# Shaping an antibody interface against an archaeal PUA domain

The target is the PUA domain of archaeosine tRNA-ribosyltransferase from Methanogenium cariaci. The site spans helices, strands and loops, mixing aromatic side chains with lysines and other polar groups.

Target sequence: MHALPAPAYRVVVTDEVAAFIREGKNTFAKHVIAADPAIRAGDEVLVVTGADDLLATGSAVLSGGEMLIFNYGVAVKVRQGR

Starting antibody Fv: VH: EVQLVQSGPELKKPGASVKVSCKASGYTFTDGLLNWVRQAPGQGLEWMGWINLEDGDTTYADDFKGRFVFSLDTSVSTAYLQISSLKAEDTAVYYCERETPESNWGQGTLVTVSS VL: DIQVTQSPSSLSASVGDRVTITCITSTDIRTKLNWYQQKPGKVPKLLISGASYLLPGVPSRFSGSGSGTDFTLTISSLQPEDVATYYCLQVSGFTATFGQGTKVEIK

In silico complex, binder last:
């Protein structure tokens, strides 16, 4: 796999859900622990672990701020898991 | 407005099975999670687990692994909770809840297990 | 599963009193805690998400605070319609855990 260019918009999730997201499943806001504050809904984002391991790519449903405030709903519509 | 409508009350004997339904009206099930929550008479809320509305994957709290099975029929926008080998301590109201800002809870289904 | 200890189990207060309810979690859950209100005979209602975000339509006398393992729900001036049982819910991992609940009554 190619190394990901940095900086790119990142959504950081708990390690517990990593395998779930690698399967191509969506990222839920309750599992997001950090997000680039510049993310807006519709933006392309990378879903990563705290160690910056790439789990998936997709489009944000929530802004970066909303992902951290809301403990409900889909944060990222995952298009492709790793 | 979206509503979650649950099946009616059930009276069962120990050892029987029950299947509670939770139907969404006003939209089809899409992305997100549907939680199941139990409340025994006079007791607090217990989180039982969730089912992923996209693909039917399930997660159960430790105390609910085994006799409790969640399932989904997307063609009729309905989720199910099946409880096998019913025990007296399973007597409770069972709620379905969709994780949304509108606090979408079903009205609850009373399951009574009595000799 | 993450353990949650909610206190007190019940309280009785006068109209206008400040009411404080606490939840303590067994591990750091950042701000992944919600607060619910359940009035007698009703389904639960989400009041606060993310420890401190007050949902639309919830009276401003309700507030939430905390992060990590210690969380607080405050009612700044208790009203008769606030008679209910209040629950916190940790949602940090794959599983979630309710606190035991706090029954709030008017003296």
């Amino acid at each position: 796999m190619h190394a990901l260019p940095a900086p790119a918009y990142r959504v950081v999730v708990t390690d517990e859900v990593a395998a779930f997201i690698r399967e191509g499943k969506n990222t839920f806001a309750k599992h997001v622990i950090a997000a680039d504050p510049a993310i807006r809904a519709g933006d392309e984002v990378l879903v990563v672990t705290g160690a910056d391991d790439l789990l998936a790519t997709g489009s944000a449903v929530l802004s970066g701020g909303e992902m951290l405030i809301f403990n409900y709903g889909v944060a990222v519509k995952v298009r492709q898991g790793r | 407005e979206v509503q979650l409508v649950q099946s009616g009350p059930e009276l069962k004997k120990p050892g029987a099975s029950v299947k509670v339904s939770c139907k969404a009206s006003g939209y089809t099930f899409t992305d997100g999670l549907l939680n199941w929550v139990r409340q025994a008479p006079g007791q607090g809320l217990e989180w039982m687990g969730w089912i992923n509305l996209e693909d039917g994957d399930t997660t159960y709290a430790d105390d609910f692994k085994g006799r409790f099975v969640f399932s989904l029929d997307t063609s009729v926008s309905t989720a199910y909770l099946q409880i096998s080998s019913l025990k007296a301590e399973d007597t409770a109201v069972y709620y379905c809840e969709r994780e949304t800002p509108e606090s979408n809870w079903g009205q609850g289904t009373l399951v009574t297990v009595s000799s | 599963d993450i353990q949650v200890t909610q206190s007190p189990s019940s309280l009785s207060a006068s109209v206008g009193d400040r009411v404080t309810i606490t939840c303590i979690t067994s591990t750091d859950i950042r701000t992944k805690l919600n607060w619910y209100q359940q009035k007698p005979g009703k389904v639960p209602k989400l009041l606060i998400s993310g420890a401190s975000y007050l949902l639309p339509g919830v009276p401003s006398r309700f507030s939430g605070s905390g992060s990590g393992t210690d969380f607080t729900l405050t009612i700044s001036s208790l009203q008769p319609e606030d008679v209910a049982t209040y629950y916190c819910l940790q949602v940090s991992g794959f599983t979630a855990t309710f606190g035991q609940g706090t029954k709030v009554e008017i003296k």

Every structure and effect on binding described here comes from computation, with none measured by experiment. Residues are numbered sequentially along each chain, without an antibody numbering scheme. Each candidate is built from and compared with the incumbent, the best design so far.

## The light-chain loops around target Lys30 and Asn71

Light-chain Val91→Asn, in CDR-L3, is predicted to be tolerated, with little net effect. Like valine, asparagine rests against target Lys30 and Asn71, and its amide adds a hydrogen bond to the Asn71 backbone. The cost of removing water from the amide may offset that bond. The starting design remains the incumbent.

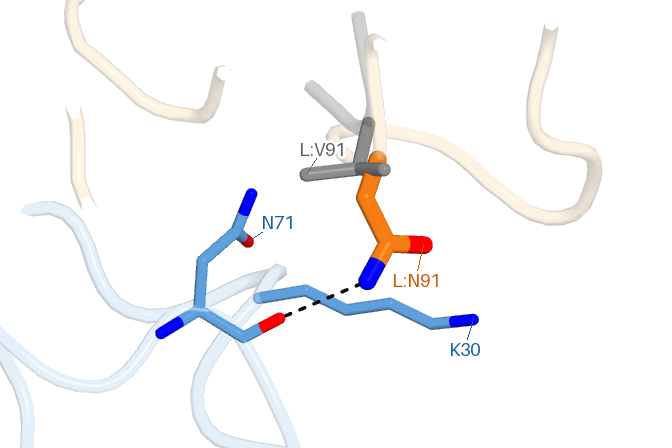
Light-chain Val91→Asn is shown beside target Lys30 and Asn71, with the old side chain gray, the new one orange and target residues blue. Dashes in these pictures mark polar contacts in a single prediction; the text goes by what most predictions agree on, which may be fewer bonds.

In CDR-L1, light-chain Thr31→Tyr is predicted to be damaging and is dropped. Either residue bonds to target Asn71 through its own backbone, so the contacts leave the setback unexplained.

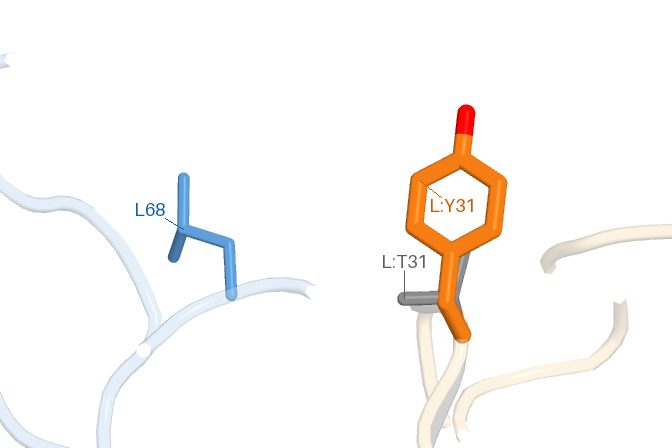
Light-chain Thr31→Tyr is shown near target Leu68.

Heavy-chain Asn52→Asp + light-chain Val91→Asn + light-chain Gly93→Leu is predicted to be advantageous and becomes the incumbent. In CDR-L3, Leu93 keeps glycine's backbone bond to target His31, adds one to Lys30 and lays its side chain against Glu16. Asn91 trades valine's packing for hydrogen bonds to target Lys30 and the Asn71 backbone. Asp52, in CDR-H2, only grazes the target but brings negative charge near its Lys25. Some contacts disappear, including the salt bridge from heavy-chain Glu99 to target Lys30, and no single replacement can be credited.

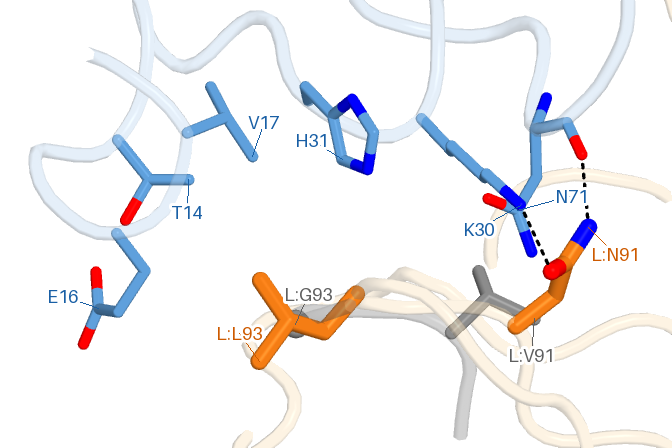
Light-chain Gly93→Leu + Val91→Asn is shown among target residues including Glu16, Lys30, His31 and Asn71.

## The margins of the interface

For heavy-chain Phe29→Asp + light-chain Ala96→Ser, the predicted effect is advantageous, and both replacements are carried forward. Neither position, in CDR-H1 and CDR-L3 respectively, touches the target steadily before or after. The benefit may come indirectly through CDR-H3: heavy-chain Glu97 now packs against and hydrogen-bonds to target Tyr72, while heavy-chain Pro101 releases it. Heavy-chain Glu99 also pairs backbone to backbone with target Gly73.

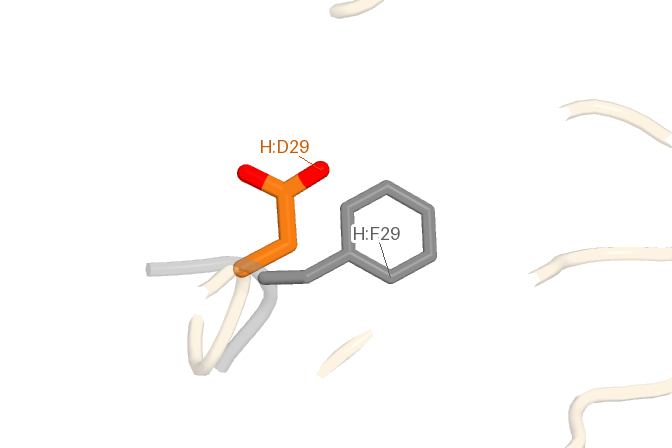
Heavy-chain Phe29→Asp is shown with no target residue close enough to draw.

Tried on this incumbent, light-chain Thr31→Tyr is predicted to be tolerated, with no clear gain, and is not kept. Threonine has no steady contact here, whereas tyrosine hydrogen-bonds to the backbone of target Leu68. The same replacement can thus fare differently in different backgrounds.

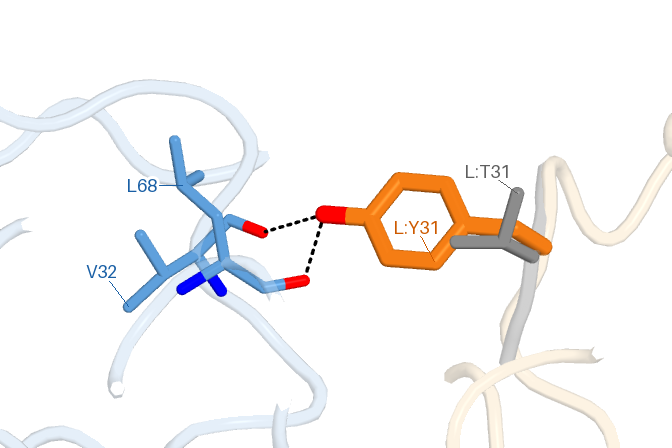
Light-chain Thr31→Tyr is shown with target Val32 and Leu68.

## The loops facing target Phe20, Lys30 and Tyr72

Heavy-chain Thr100→Leu + light-chain Lys32→Ile + light-chain Phe94→Met is predicted to be severely damaging and is discarded. Isoleucine cannot reproduce lysine's hydrogen bonds to the backbone of target Ala29 and Val32. Methionine keeps target Phe20 but exchanges Val17 for Phe28, while heavy-chain position 100 stays marginal. The whole pose shifts, making blame hard to assign.

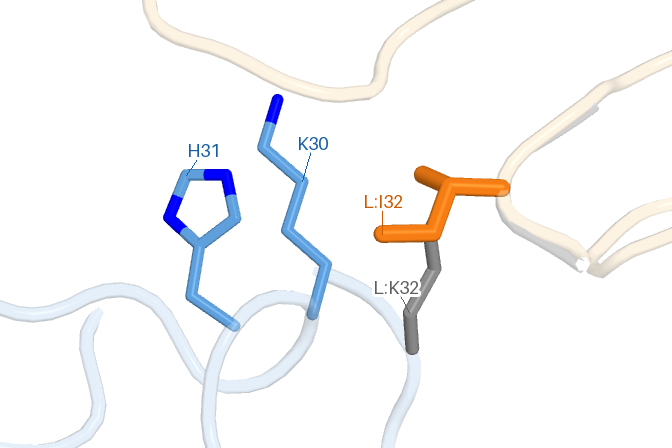
Light-chain Lys32→Ile is shown near target Lys30 and His31, with the old binder laid onto the new pose.

The CDR-H3 replacement heavy-chain Glu99→Ser is predicted to be highly damaging, so glutamate stays. Serine still touches target Tyr72, but the backbone bond to Gly73 disappears, as does the hold of heavy-chain Glu97 on Tyr72. The longer side chain may help position the loop.

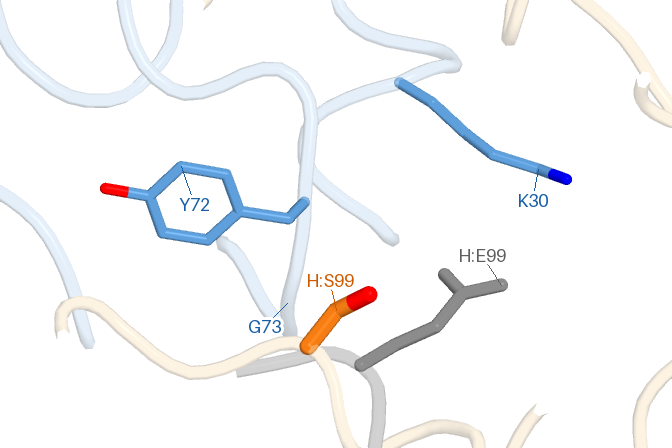
Heavy-chain Glu99→Ser is shown with target Lys30, Tyr72 and Gly73.

With light-chain Ser52→Thr + Asn91→Ser + Leu93→Thr, the predicted result is strongly damaging, and the incumbent stands. Position 52, in CDR-L2, has no steady contact, and Thr93 preserves leucine's contacts. Ser91 loses asparagine's hydrogen bond to target Lys30 and its packing against Asn71 and Tyr72. That shortened side chain is the likeliest cause, though it is not tested alone.

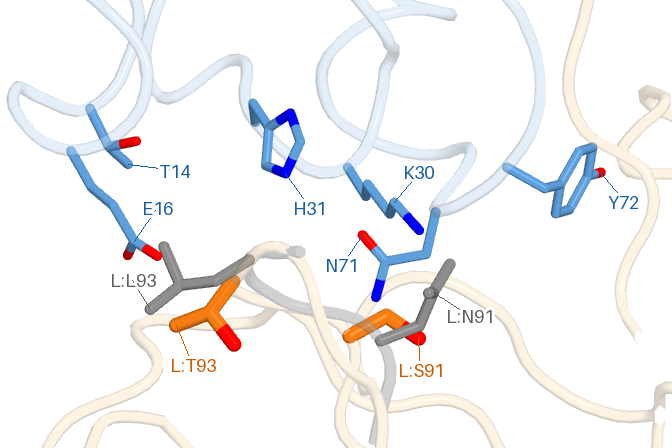
Light-chain Leu93→Thr + Asn91→Ser is shown among target residues including Glu16, Lys30, His31, Asn71 and Tyr72.

Light-chain Leu33→Phe, in CDR-L1, is predicted to be tolerated, changing too little to be adopted. Both side chains merely brush target Asn71, so the ring appears to add little.

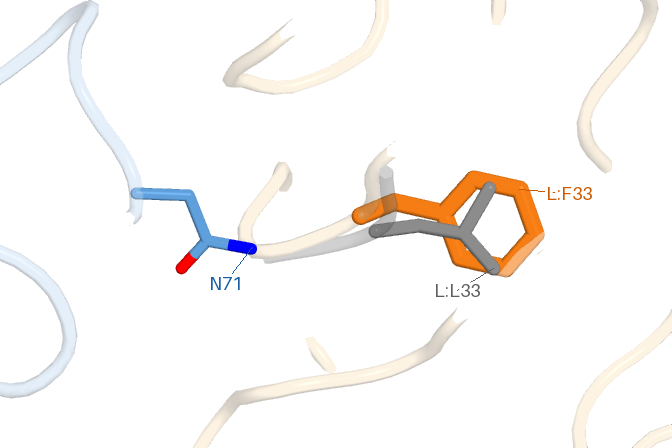
Light-chain Leu33→Phe is shown near target Asn71.

In CDR-L3, light-chain Phe94→Ile is predicted to be very damaging and is rejected. Isoleucine retains target Phe20 and gains contact with Glu16, but loses Val17. Farther away, heavy-chain Glu97 releases target Tyr72. A flat ring may seat the loop on this hydrophobic patch better than a branched side chain does.

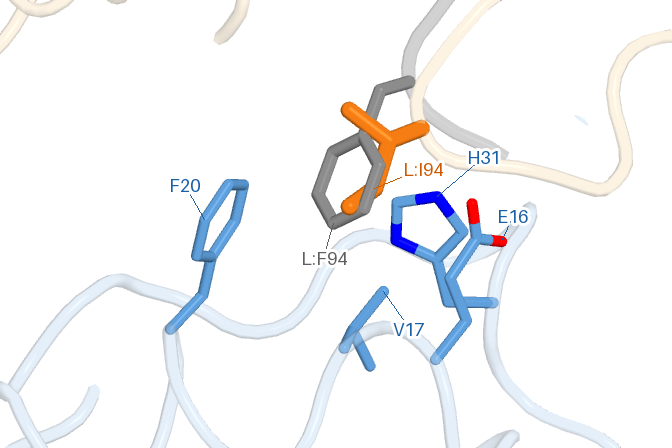
Light-chain Phe94→Ile is shown with target Glu16, Val17, Phe20 and His31.

Heavy-chain Leu33→Phe, in CDR-H1, is predicted to be severely damaging, so leucine remains. Both residues lie against target Phe28, but heavy-chain Ser103 and light-chain Leu89 lose touch with target Tyr72. The added bulk may disturb the neighboring fit.

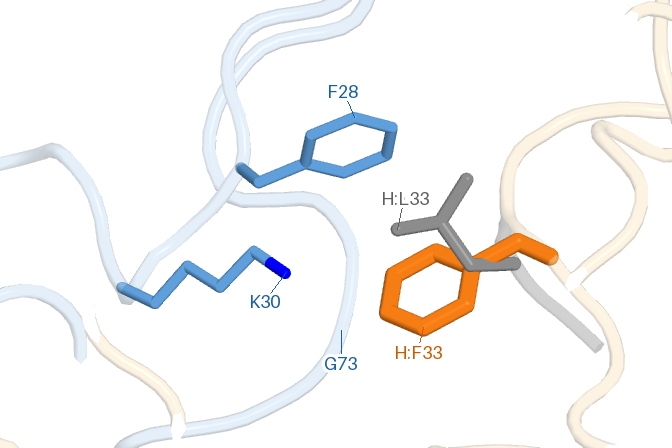
Heavy-chain Leu33→Phe is shown with target Phe28, Lys30 and Gly73.

Light-chain Thr95→Val, in CDR-L3, is predicted to be advantageous and joins the incumbent. Swapping a hydroxyl for a methyl creates no steady target contact, although heavy-chain Glu99 regains its salt bridge to target Lys30. That bridge also returns in neutral and damaging candidates, so it is an incomplete explanation.

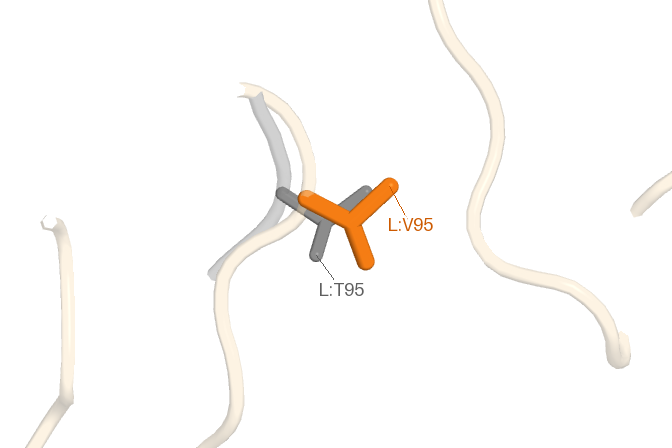
Light-chain Thr95→Val is shown with no target residue close enough to draw.

The candidate light-chain Arg30→Asn + Phe94→Leu is predicted to be strongly damaging and is set aside. In CDR-L1, the shorter asparagine gives up arginine's packing against target Ile33. Leu94 keeps target Val17 but loses Phe20 and His31. This fits a preference for phenylalanine, although either replacement could contribute.

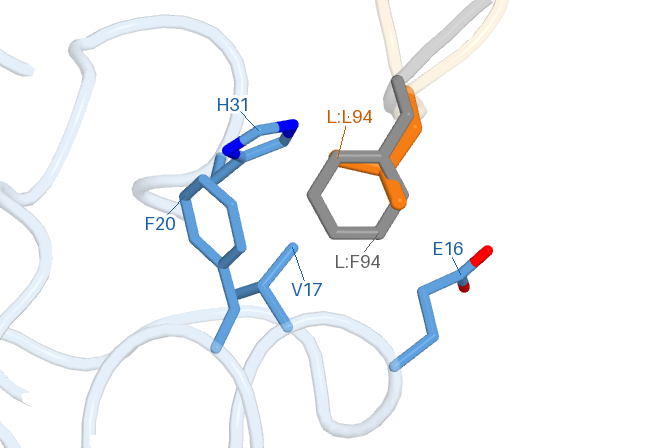
Light-chain Phe94→Leu is shown with target Glu16, Val17, Phe20 and His31.

## CDR-H2 and target Lys25

For heavy-chain Asp55→Pro, the predicted effect is highly damaging, and aspartate is retained. The salt bridge to target Lys25 vanishes, leaving proline in glancing contact with target Asn26. Both the missing charge and proline's constrained backbone may matter.

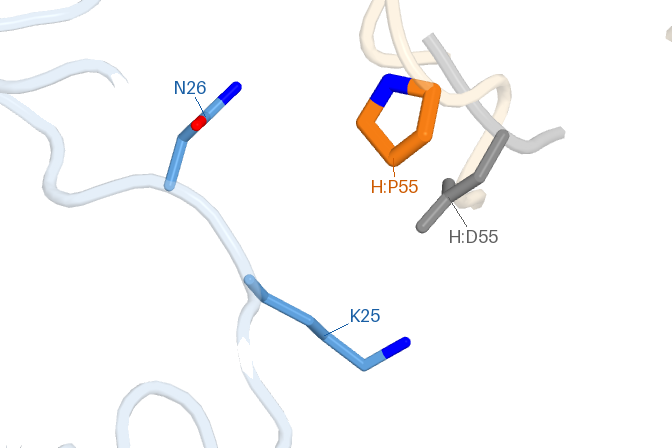
Heavy-chain Asp55→Pro is shown with target Lys25 and Asn26.

## Both chains around target Phe28 and Tyr72

Heavy-chain Leu33→Val + Glu97→Leu is predicted to be severely damaging and goes no further. Valine still reaches target Phe28, but Leu97 loses glutamate's hydrogen bond and packing with target Tyr72, and the pose shifts. Depriving the tyrosine of a polar partner is a plausible cause, though the smaller valine may share responsibility.

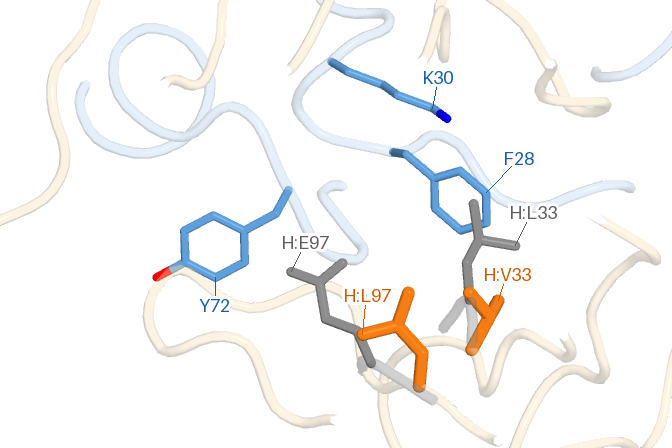
Heavy-chain Leu33→Val + Glu97→Leu is shown with target Phe28, Lys30 and Tyr72.

Together, heavy-chain Ser103→Thr + light-chain Ser49→Pro + light-chain Leu93→Val are predicted to be very damaging, and none is kept. Thr103 maintains CDR-H3 packing against target Tyr72. In the framework, Pro49 also meets that ring but lacks the hydroxyl with which serine bonds to the target Asn71 backbone. Val93 loses target Glu16, and its backbone bond moves from His31 to Lys30. These effects cannot be separated.

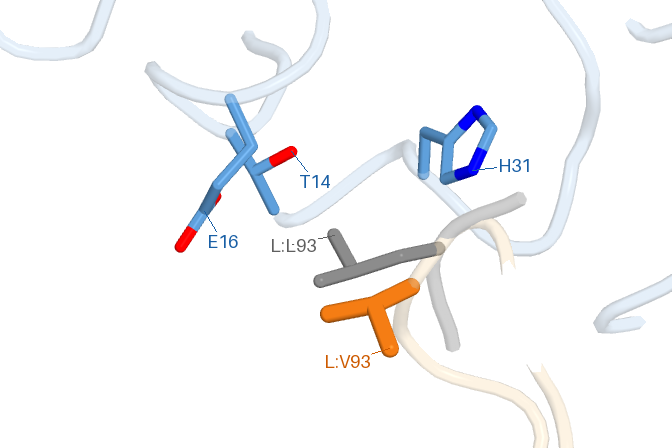
Light-chain Leu93→Val is shown with target Thr14, Glu16 and His31.

Heavy-chain Leu33→Pro + heavy-chain Pro101→Ile + light-chain Asn91→His is predicted to be strongly damaging, leaving the incumbent unchanged. Pro33 still meets target Phe28, while position 101 moves from target Phe70 to Tyr72. His91 stays against target Lys30 and Asn71 but loses asparagine's side-chain hydrogen bonds to them. Its ring may suit this polar spot poorly, though adding and removing prolines could also reshape the heavy-chain loops.

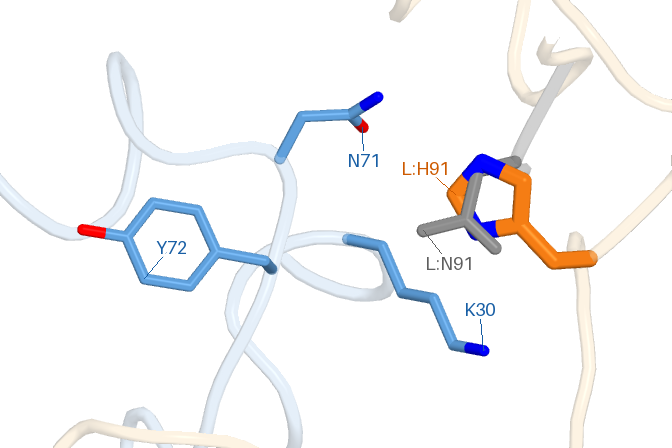
Light-chain Asn91→His is shown with target Lys30, Asn71 and Tyr72.

## The interface as a whole

The best design carries heavy-chain Phe29→Asp + Asn52→Asp and light-chain Val91→Asn + Gly93→Leu + Thr95→Val + Ala96→Ser. It is predicted to bind far better than the starting design, and its interface is modelled with confidence.

Final sequence: VH: EVQLVQSGPELKKPGASVKVSCKASGYTDTDGLLNWVRQAPGQGLEWMGWIDLEDGDTTYADDFKGRFVFSLDTSVSTAYLQISSLKAEDTAVYYCERETPESNWGQGTLVTVSS VL: DIQVTQSPSSLSASVGDRVTITCITSTDIRTKLNWYQQKPGKVPKLLISGASYLLPGVPSRFSGSGSGTDFTLTISSLQPEDVATYYCLQNSLFVSTFGQGTKVEIK

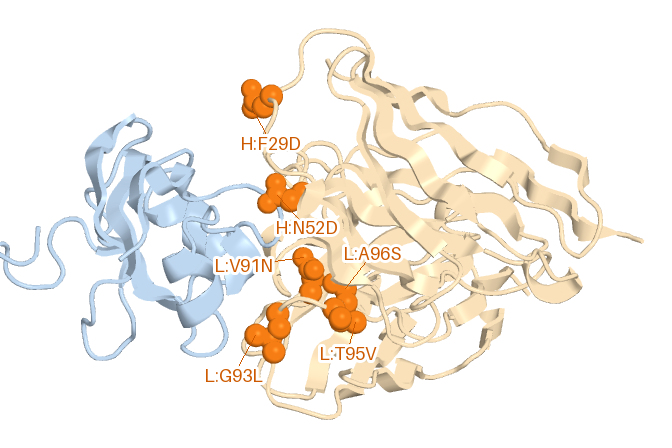
The final complex is shown with the target pale blue, the binder pale orange and side chains that differ from the start as orange spheres.

The predictions favor holding target Asn71 and Tyr72 between both chains, with polar partners as well as packing. Heavy-chain Glu97 and light-chain Tyr36 hydrogen-bond to the tyrosine, while light-chain Asn34, Ser49 and Asn91 engage the asparagine. Nearby, light-chain Lys32 donates hydrogen bonds to the target backbone.

They also favor heavy-chain acids opposite the target's lysines: Asp52, Asp55 and Asp57 at Lys25, Glu99 at Lys30, and Asp31 at Lys77. Hydrophobic positions appear to need particular shapes, with the ring of light-chain Phe94 against target Val17, Phe20 and His31, heavy-chain Leu33 against target Phe28, and light-chain Leu93 alongside target Glu16.

The predictions argue against aliphatic substitutes for light-chain Phe94, a ring at heavy-chain position 33, proline at heavy-chain position 55 and serine at heavy-chain position 99. Replacements outside direct contact can help, but those that loosen the hold on target Tyr72 repeatedly accompany large predicted losses.